Engineer: The target is an alpha-carbonic anhydrase domain-containing protein from Vibrio, possibly a single domain of it: MKFFIALTIAVCSFATHASQQTTLDPQTLIRVASGWSGEGMYLFTHEGHKYPGCNQSKFVIKKHHPLFSELVSMSLSAYHAKSKVALRVDGCEGNPNYSVNVVALDLVD

The starting design is a 65-residue minibinder: QPQFTDAQNKILAAMYRKGFFEQADEYERIVVERPELSQEEVLEILLQSDNEEFREFVRKARAAQ

Folding the sequences together gives this model.
Amino acid sequence: MKFFIALTIAVCSFATHASQQTTLDPQTLIRVASGWSGEGMYLFTHEGHKYPGCNQSKFVIKKHHPLFSELVSMSLSAYHAKSKVALRVDGCEGNPNYSVNVVALDLVD
Amino acid sequence: QPQFTDAQNKILAAMYRKGFFEQADEYERIVVERPELSQEEVLEILLQSDNEEFREFVRKARAAQ
């Protein structure tokens, strides 16, 4: 006995929004800004990030990030000490000014 | 949907490097709120700045296009 299952699969190419997280090379913060939009704390670097369509010099630590206060404190420390930070980032989707979301921050050196 | 082009990111990065933070914020705002404006139209708005160093920066950026 042979089973013939003719399965016609209509390939719906839904581009799932997979997280495109990346860790950037260590960089110096050239500016920090908070309170303007209420969205979170903004960080700026010269080297930036490579996300097309986003503001490539601008990052945001979102106010609702579970470690918001910690990431803000680490950012302020790095800014004042002129220390480099390694930023783990995830695109700018849903951000009205196209800043890139900060997922994590390492103080380095 | 408004998005920053490579050319817009290049001029933004240069503004940040030169310390033109308020002007970069204004440029960003215009690009986001007025996506129908061409780059040339946006640069013409920036030339209304009362900061001569910034106006010279804009003229150089315009000439380099």

Where do they meet?

Analyst: The target site combines strand residues Ile30, Arg31, Phe44 and Lys58 with loops carrying His46, Gly53 through Ser57, Asn97 and Tyr98. The binder's N-terminal loop lies along target Gly53 and Tyr98, its first helix runs past Gln56, Phe44 and His46, and its second helix faces Arg31, Lys58 and Tyr98. All the structures and binding effects here are computed, and would take experiments to confirm.

Engineer: What does Phe21 to Tyr do, in the binder's second helix?

Analyst: The mutant ranks about the same, so the starting design remains the incumbent. Either ring rests against target Arg31. The added hydroxyl hydrogen-bonds to the backbone of target Ile30, but that may only repay the cost of taking it out of water.

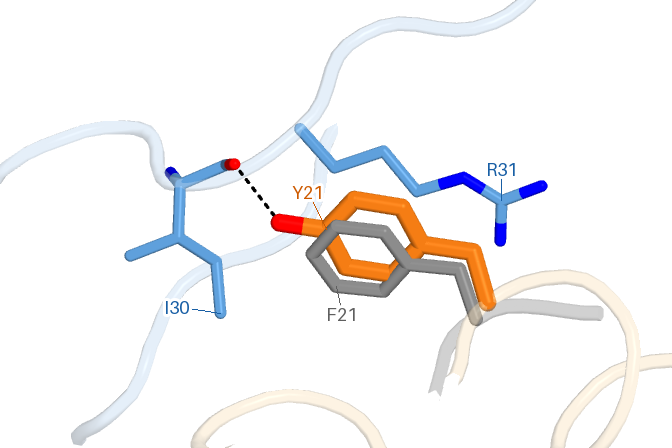
Binder Phe21 to Tyr beside target Ile30 and Arg31, with the old side chain gray, the new one orange and target residues blue. Here and below, any dashes link polar atoms that lie close in one sampled model; the description keeps to bonds found in a majority of the models.

Engineer: And Val32 to Met together with Ala61 to Val?

Analyst: The modelled interface improves, and both mutations carry forward. On the second helix, Val32 touched target Tyr98, whereas the longer, flexible methionine reaches Pro96 and Asn97. Position 61, in the fourth helix, has no lasting target contact before or after. Met32 is therefore the likelier contributor, though neither mutation is tested alone.

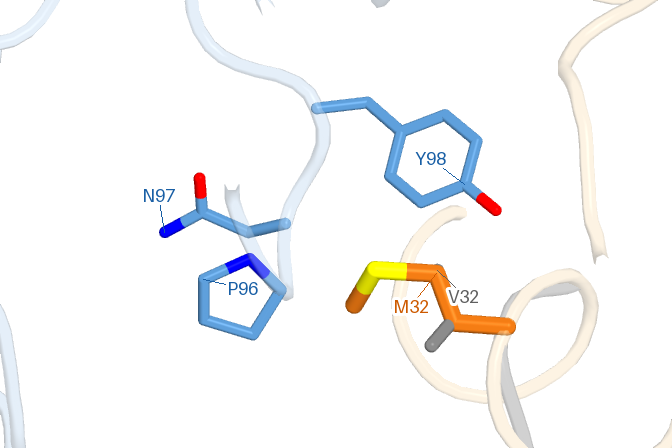
Binder Val32 to Met near target Pro96, Asn97 and Tyr98.

Engineer: How does Asp25 to Ala fare?

Analyst: It comes out far behind in the prediction. Asp25, on the second helix, forms a salt bridge with target Arg31. Alanine has no charge to offer the arginine, and the mutant cannot be placed reliably on the target, which suggests that this pairing helps anchor the helix.

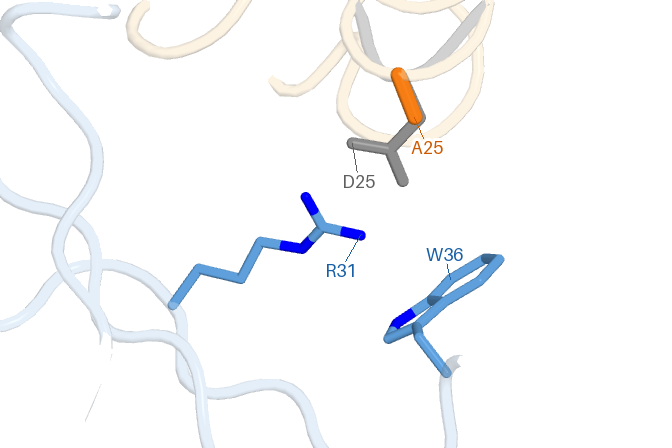
Binder Asp25 to Ala, overlaid on the earlier design's pose, with target Arg31 and Trp36.

Engineer: What about Gln3 to Tyr, in the N-terminal loop?

Analyst: Predicted affinity is lower. Tyrosine keeps the contact with target Gly53 and adds a hydrogen bond between their backbones, but binder Pro2 loses its backbone hydrogen bond to target Tyr98. The loop may be shifting to gain one interaction at the expense of a more useful one.

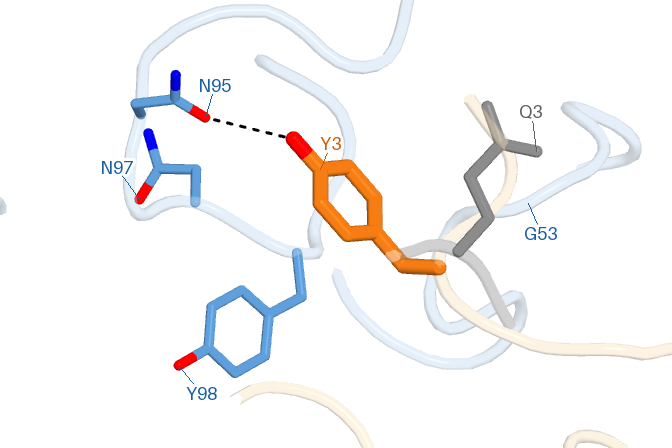
Binder Gln3 to Tyr with target Gly53, Asn95, Asn97 and Tyr98.

Engineer: Suppose Asp25 to Glu is combined with Glu28 to Thr.

Analyst: That mutant ranks far lower, and its binding position is uncertain. In the incumbent, Asp25 pairs with target Arg31, while Glu28, a helical turn along, forms a salt bridge with target Lys58 and a hydrogen bond with Asn55. One mutation lengthens an acid and the other replaces an acid with a short, neutral side chain. Either or both could upset the match to this positively charged patch.

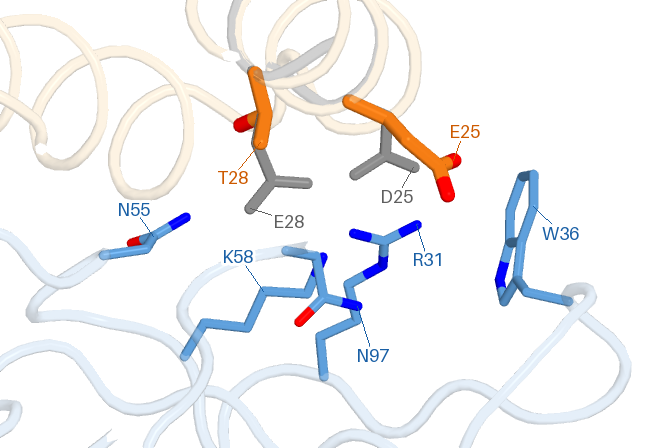
Binder Asp25 to Glu and Glu28 to Thr, overlaid on the earlier design's pose, near target Arg31, Asn55 and Lys58.

Engineer: What happens with Gln1 to Asn plus Phe21 to His?

Analyst: The modelled interface deteriorates sharply, leaving no dependable arrangement. Gln1 only grazed target Tyr98, while Phe21 lay against Arg31. Histidine's smaller, more polar ring may suit that spot poorly, but its effect cannot be separated from the change at the terminus.

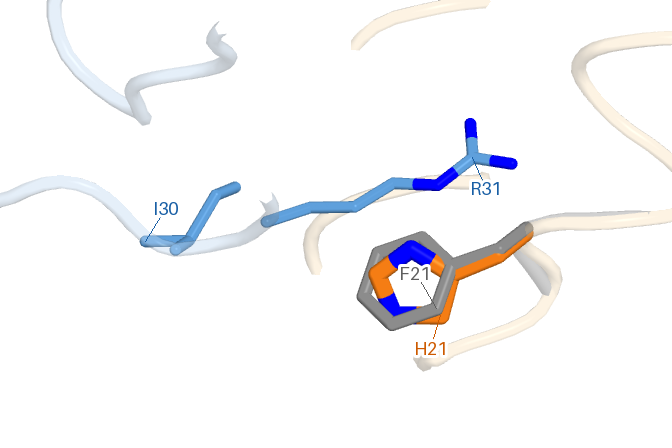
Binder Phe21 to His, overlaid on the earlier design's pose, with target Ile30 and Arg31.

Engineer: And Phe4 to Tyr?

Analyst: It comes out ahead in the prediction and joins Met32 and Val61 in the incumbent. Like phenylalanine, this loop tyrosine sits against target Cys54, Asn55 and Tyr98, with a main-chain hydrogen bond to the Gly53 backbone. A hydroxyl may suit these fairly polar surroundings, but the unchanged contacts do not explain the gain.

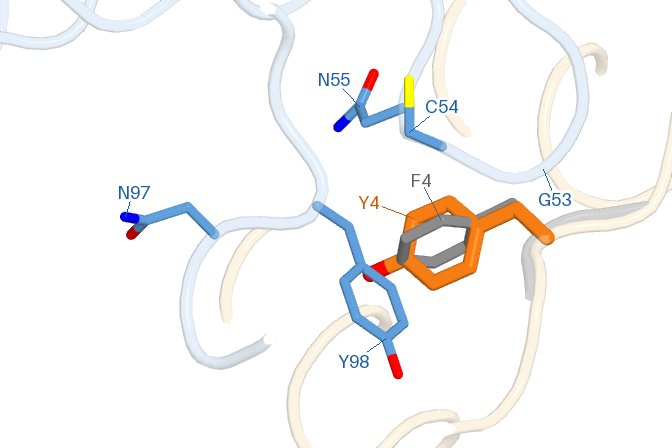
Binder Phe4 to Tyr among target Gly53, Cys54, Asn55, Asn97 and Tyr98.

Engineer: In the first helix, what does Tyr16 to Leu give?

Analyst: Much lower predicted affinity. Tyr16 fits against target Phe44 and Ser57 and hydrogen-bonds to Asn55. Leucine remains hydrophobic but lacks the flat ring, the reach and the hydroxyl, which plausibly explains why no clear binding mode emerges.

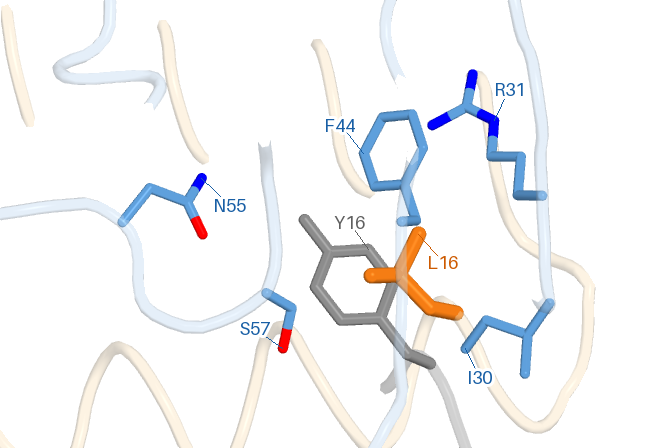
Binder Tyr16 to Leu near target Phe44, Asn55 and Ser57.

Engineer: How about its neighbor, Arg17 to Met?

Analyst: The mutant ranks far below the incumbent. Methionine still contacts target His46, as arginine did, yet binder Tyr4 loses its contact with target Cys54. Arginine's charge or long polar tip may help seat the binder, with effects that extend to the N-terminal loop.

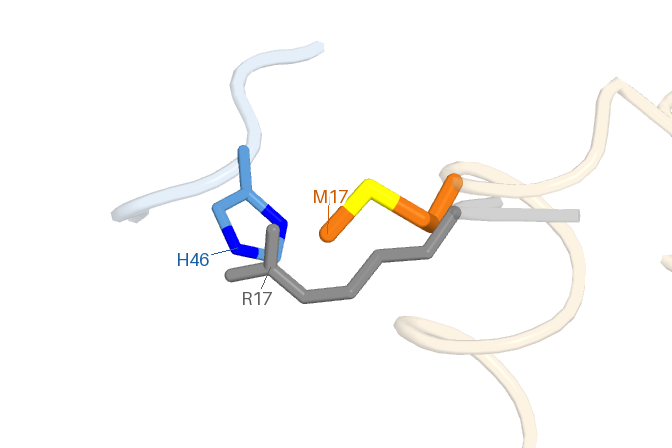
Binder Arg17 to Met beside target His46.

Engineer: What does the prediction make of Pro2 to Phe?

Analyst: Predicted affinity is higher, so Phe2 is kept. In the incumbent, Pro2 holds target Tyr98 only through a backbone hydrogen bond, having lost the packing it had at the start. Phenylalanine preserves that bond and also lies against Tyr98. Contact between the aromatic side chains probably secures this end of the loop.

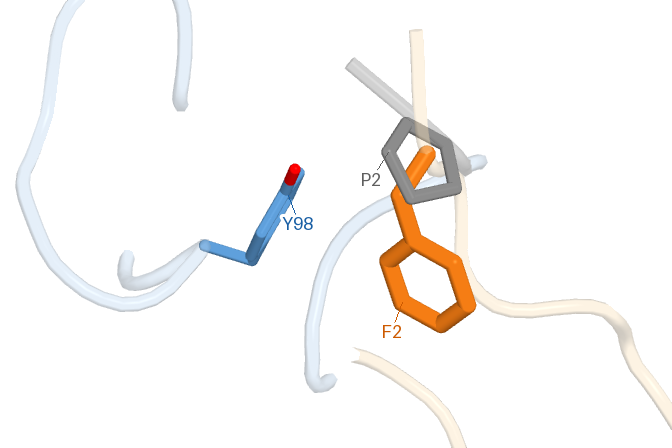
Binder Pro2 to Phe beside target Tyr98.

Engineer: And Glu28 to Phe?

Analyst: Here the modelled interface deteriorates severely, and the binder has no trustworthy placement. A phenyl ring can reproduce neither glutamate's salt bridge with target Lys58 nor its hydrogen bond with Asn55. This spot appears to need a polar, negatively charged partner, and the added bulk may also interfere.

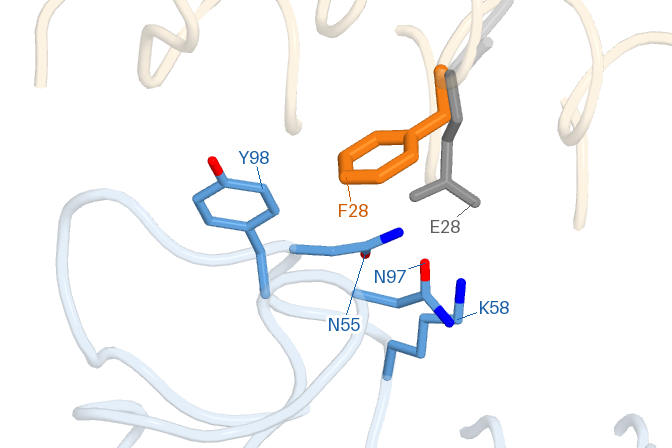
Binder Glu28 to Phe, overlaid on the earlier design's pose, with target Asn55, Lys58, Asn97 and Tyr98.

Engineer: What comes of Phe2 to Ile with Arg17 to Ser?

Analyst: The pair falls far behind in the prediction. Ile2 retains both the backbone hydrogen bond and the packing with target Tyr98, while the short Ser17 scarcely reaches His46. That points toward position 17, in line with the methionine mutant, although losing the ring at position 2 could contribute too.

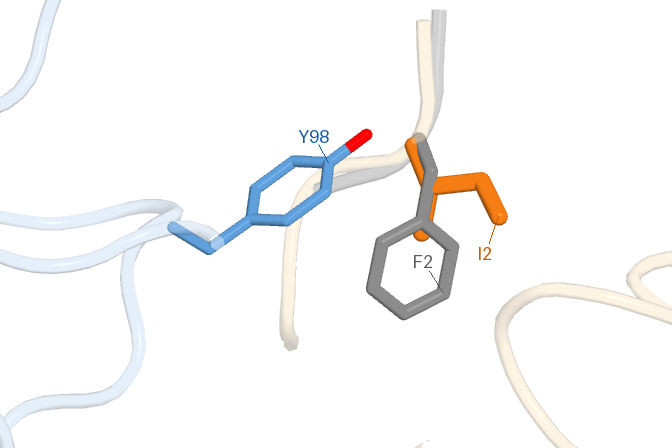
Binder Phe2 to Ile beside target Tyr98.

Engineer: How does Tyr16 to Phe compare?

Analyst: It ranks much lower, with no convincing bound structure. The ring that met target Phe44 and Ser57 is still there, and only the hydroxyl is removed. This suggests that the hydrogen bond to target Asn55 is central, and its loss could account for the leucine result as well.

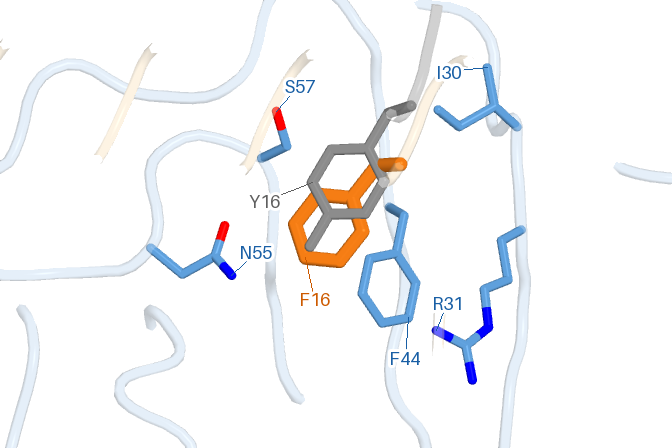
Binder Tyr16 to Phe near target Phe44, Asn55 and Ser57.

Engineer: What about Asp25 to Leu?

Analyst: Predicted affinity is far lower, and the binder's position is unresolved. Leucine branches much as aspartate does, but cannot form the salt bridge with target Arg31. Taken with alanine, it implies that filling the space is no substitute for the carboxylate.

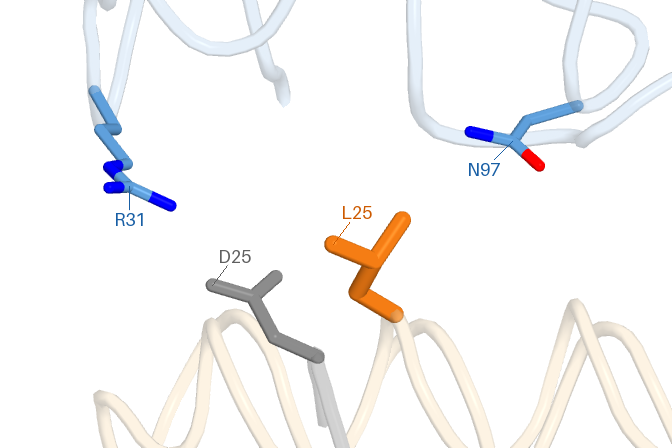
Binder Asp25 to Leu with target Arg31 and Asn97.

Engineer: And Asn9 to Gln, in the first helix?

Analyst: That mutant comes out a long way behind in the prediction. Both amides hydrogen-bond to the backbone of target Cys54 and Gln56 and nestle against Gln56, so the contacts leave the drop unexplained. Possibly the extra methylene makes those same bonds achievable only with strain.

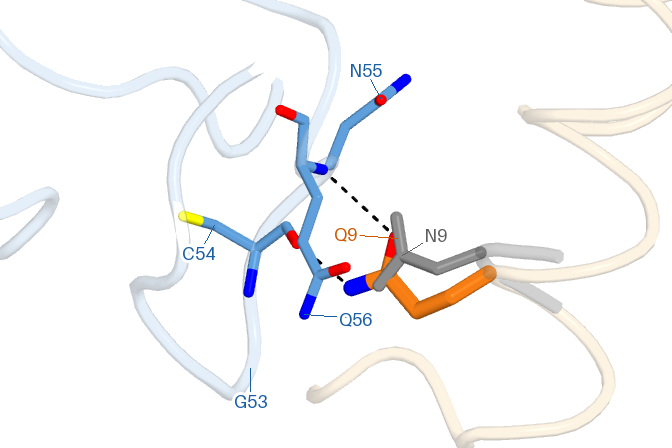
Binder Asn9 to Gln alongside target Gly53, Cys54, Asn55 and Gln56.

Engineer: What does Phe21 to Leu do?

Analyst: The modelled interface deteriorates greatly, although leucine still touches target Arg31. An aromatic face can interact favorably with arginine's flat, charged end in a way that a branched aliphatic group cannot. That would fit tyrosine's being tolerated here.

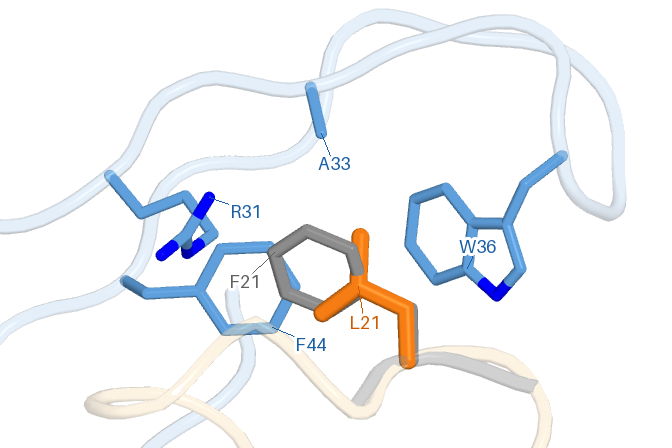
Binder Phe21 to Leu, with the old binder overlaid on the new pose, near target Arg31, Ala33, Trp36 and Phe44.

Engineer: What if Asp25 to Glu is made alone?

Analyst: It ranks lower, though the drop is smaller than with alanine or leucine. Glutamate keeps the charge, but the salt bridge gives way to a glancing contact with target Arg31, so length seems to matter too. The larger loss in the earlier double mutant may thus owe something to Thr28, though the incumbent has changed since.

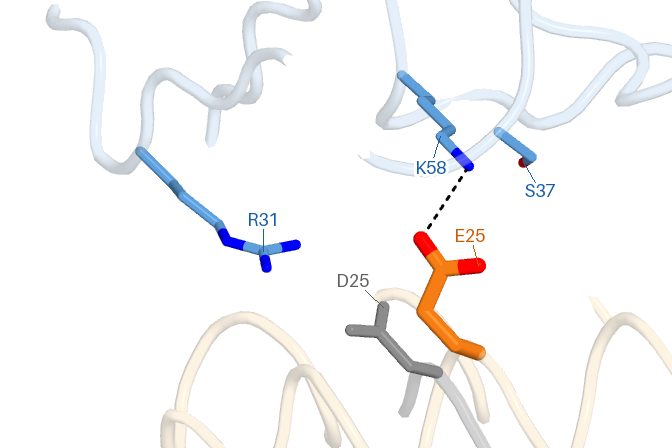
Binder Asp25 to Glu with target Arg31, Ser37 and Lys58.

Engineer: And Phe21 to Ala?

Analyst: Predicted affinity is lower, but less severely than with leucine. Alanine also stays in contact with target Arg31, so the contacts do not account for that order, and neither does size alone. Perhaps both pay for losing the ring, while leucine adds an awkward shape.

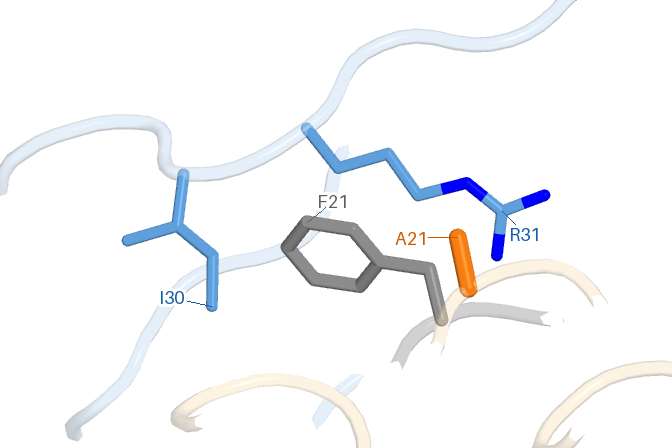
Binder Phe21 to Ala beside target Ile30 and Arg31.

Engineer: Which design is best overall?

Analyst: The one carrying Pro2 to Phe, Phe4 to Tyr, Val32 to Met and Ala61 to Val. It ranks far higher than the start, and its interface is predicted with confidence. In this model, binder Met32 rests on target Tyr98 rather than Pro96 and Asn97, joining binder Phe2 and Tyr4 around that residue.

Its sequence is: QFQYTDAQNKILAAMYRKGFFEQADEYERIVMERPELSQEEVLEILLQSDNEEFREFVRKVRAAQ

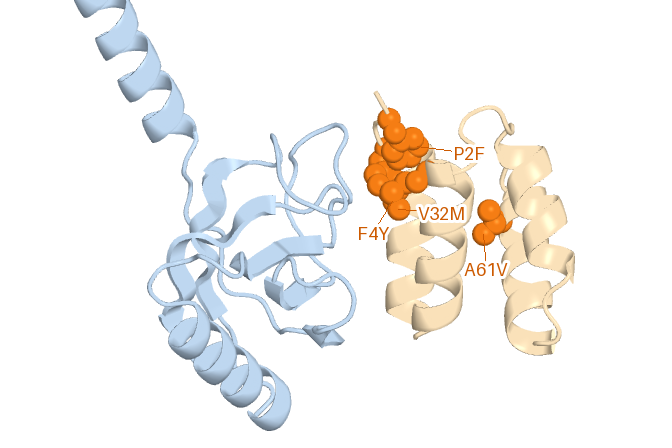
The whole final complex, with the target pale blue, the binder pale orange and side chains that differ from the start as orange spheres.

Engineer: So what does this target want from a binder?

Analyst: The predictions favor a closely fitted set of polar contacts. On the binder's first helix, that means the short amide of Asn9 against the target backbone at Cys54 and Gln56, Tyr16 with its ring on target Phe44 and its hydroxyl toward Asn55, and Arg17 beside target His46. On the second helix, they favor Phe or Tyr at 21 and the short acid Asp25 facing target Arg31, with Glu28 meeting target Lys58 and Asn55.

Around target Tyr98, they favor Phe at binder position 2 and Tyr at 4, and probably Met at 32, whose effect is not separated from that of Val61. They argue against removing either acid, dropping the Tyr16 hydroxyl, replacing Arg17, or putting an aliphatic residue at 21 or tyrosine at 3. Even lengthening Asn9 or Asp25 by a single methylene lowers predicted affinity.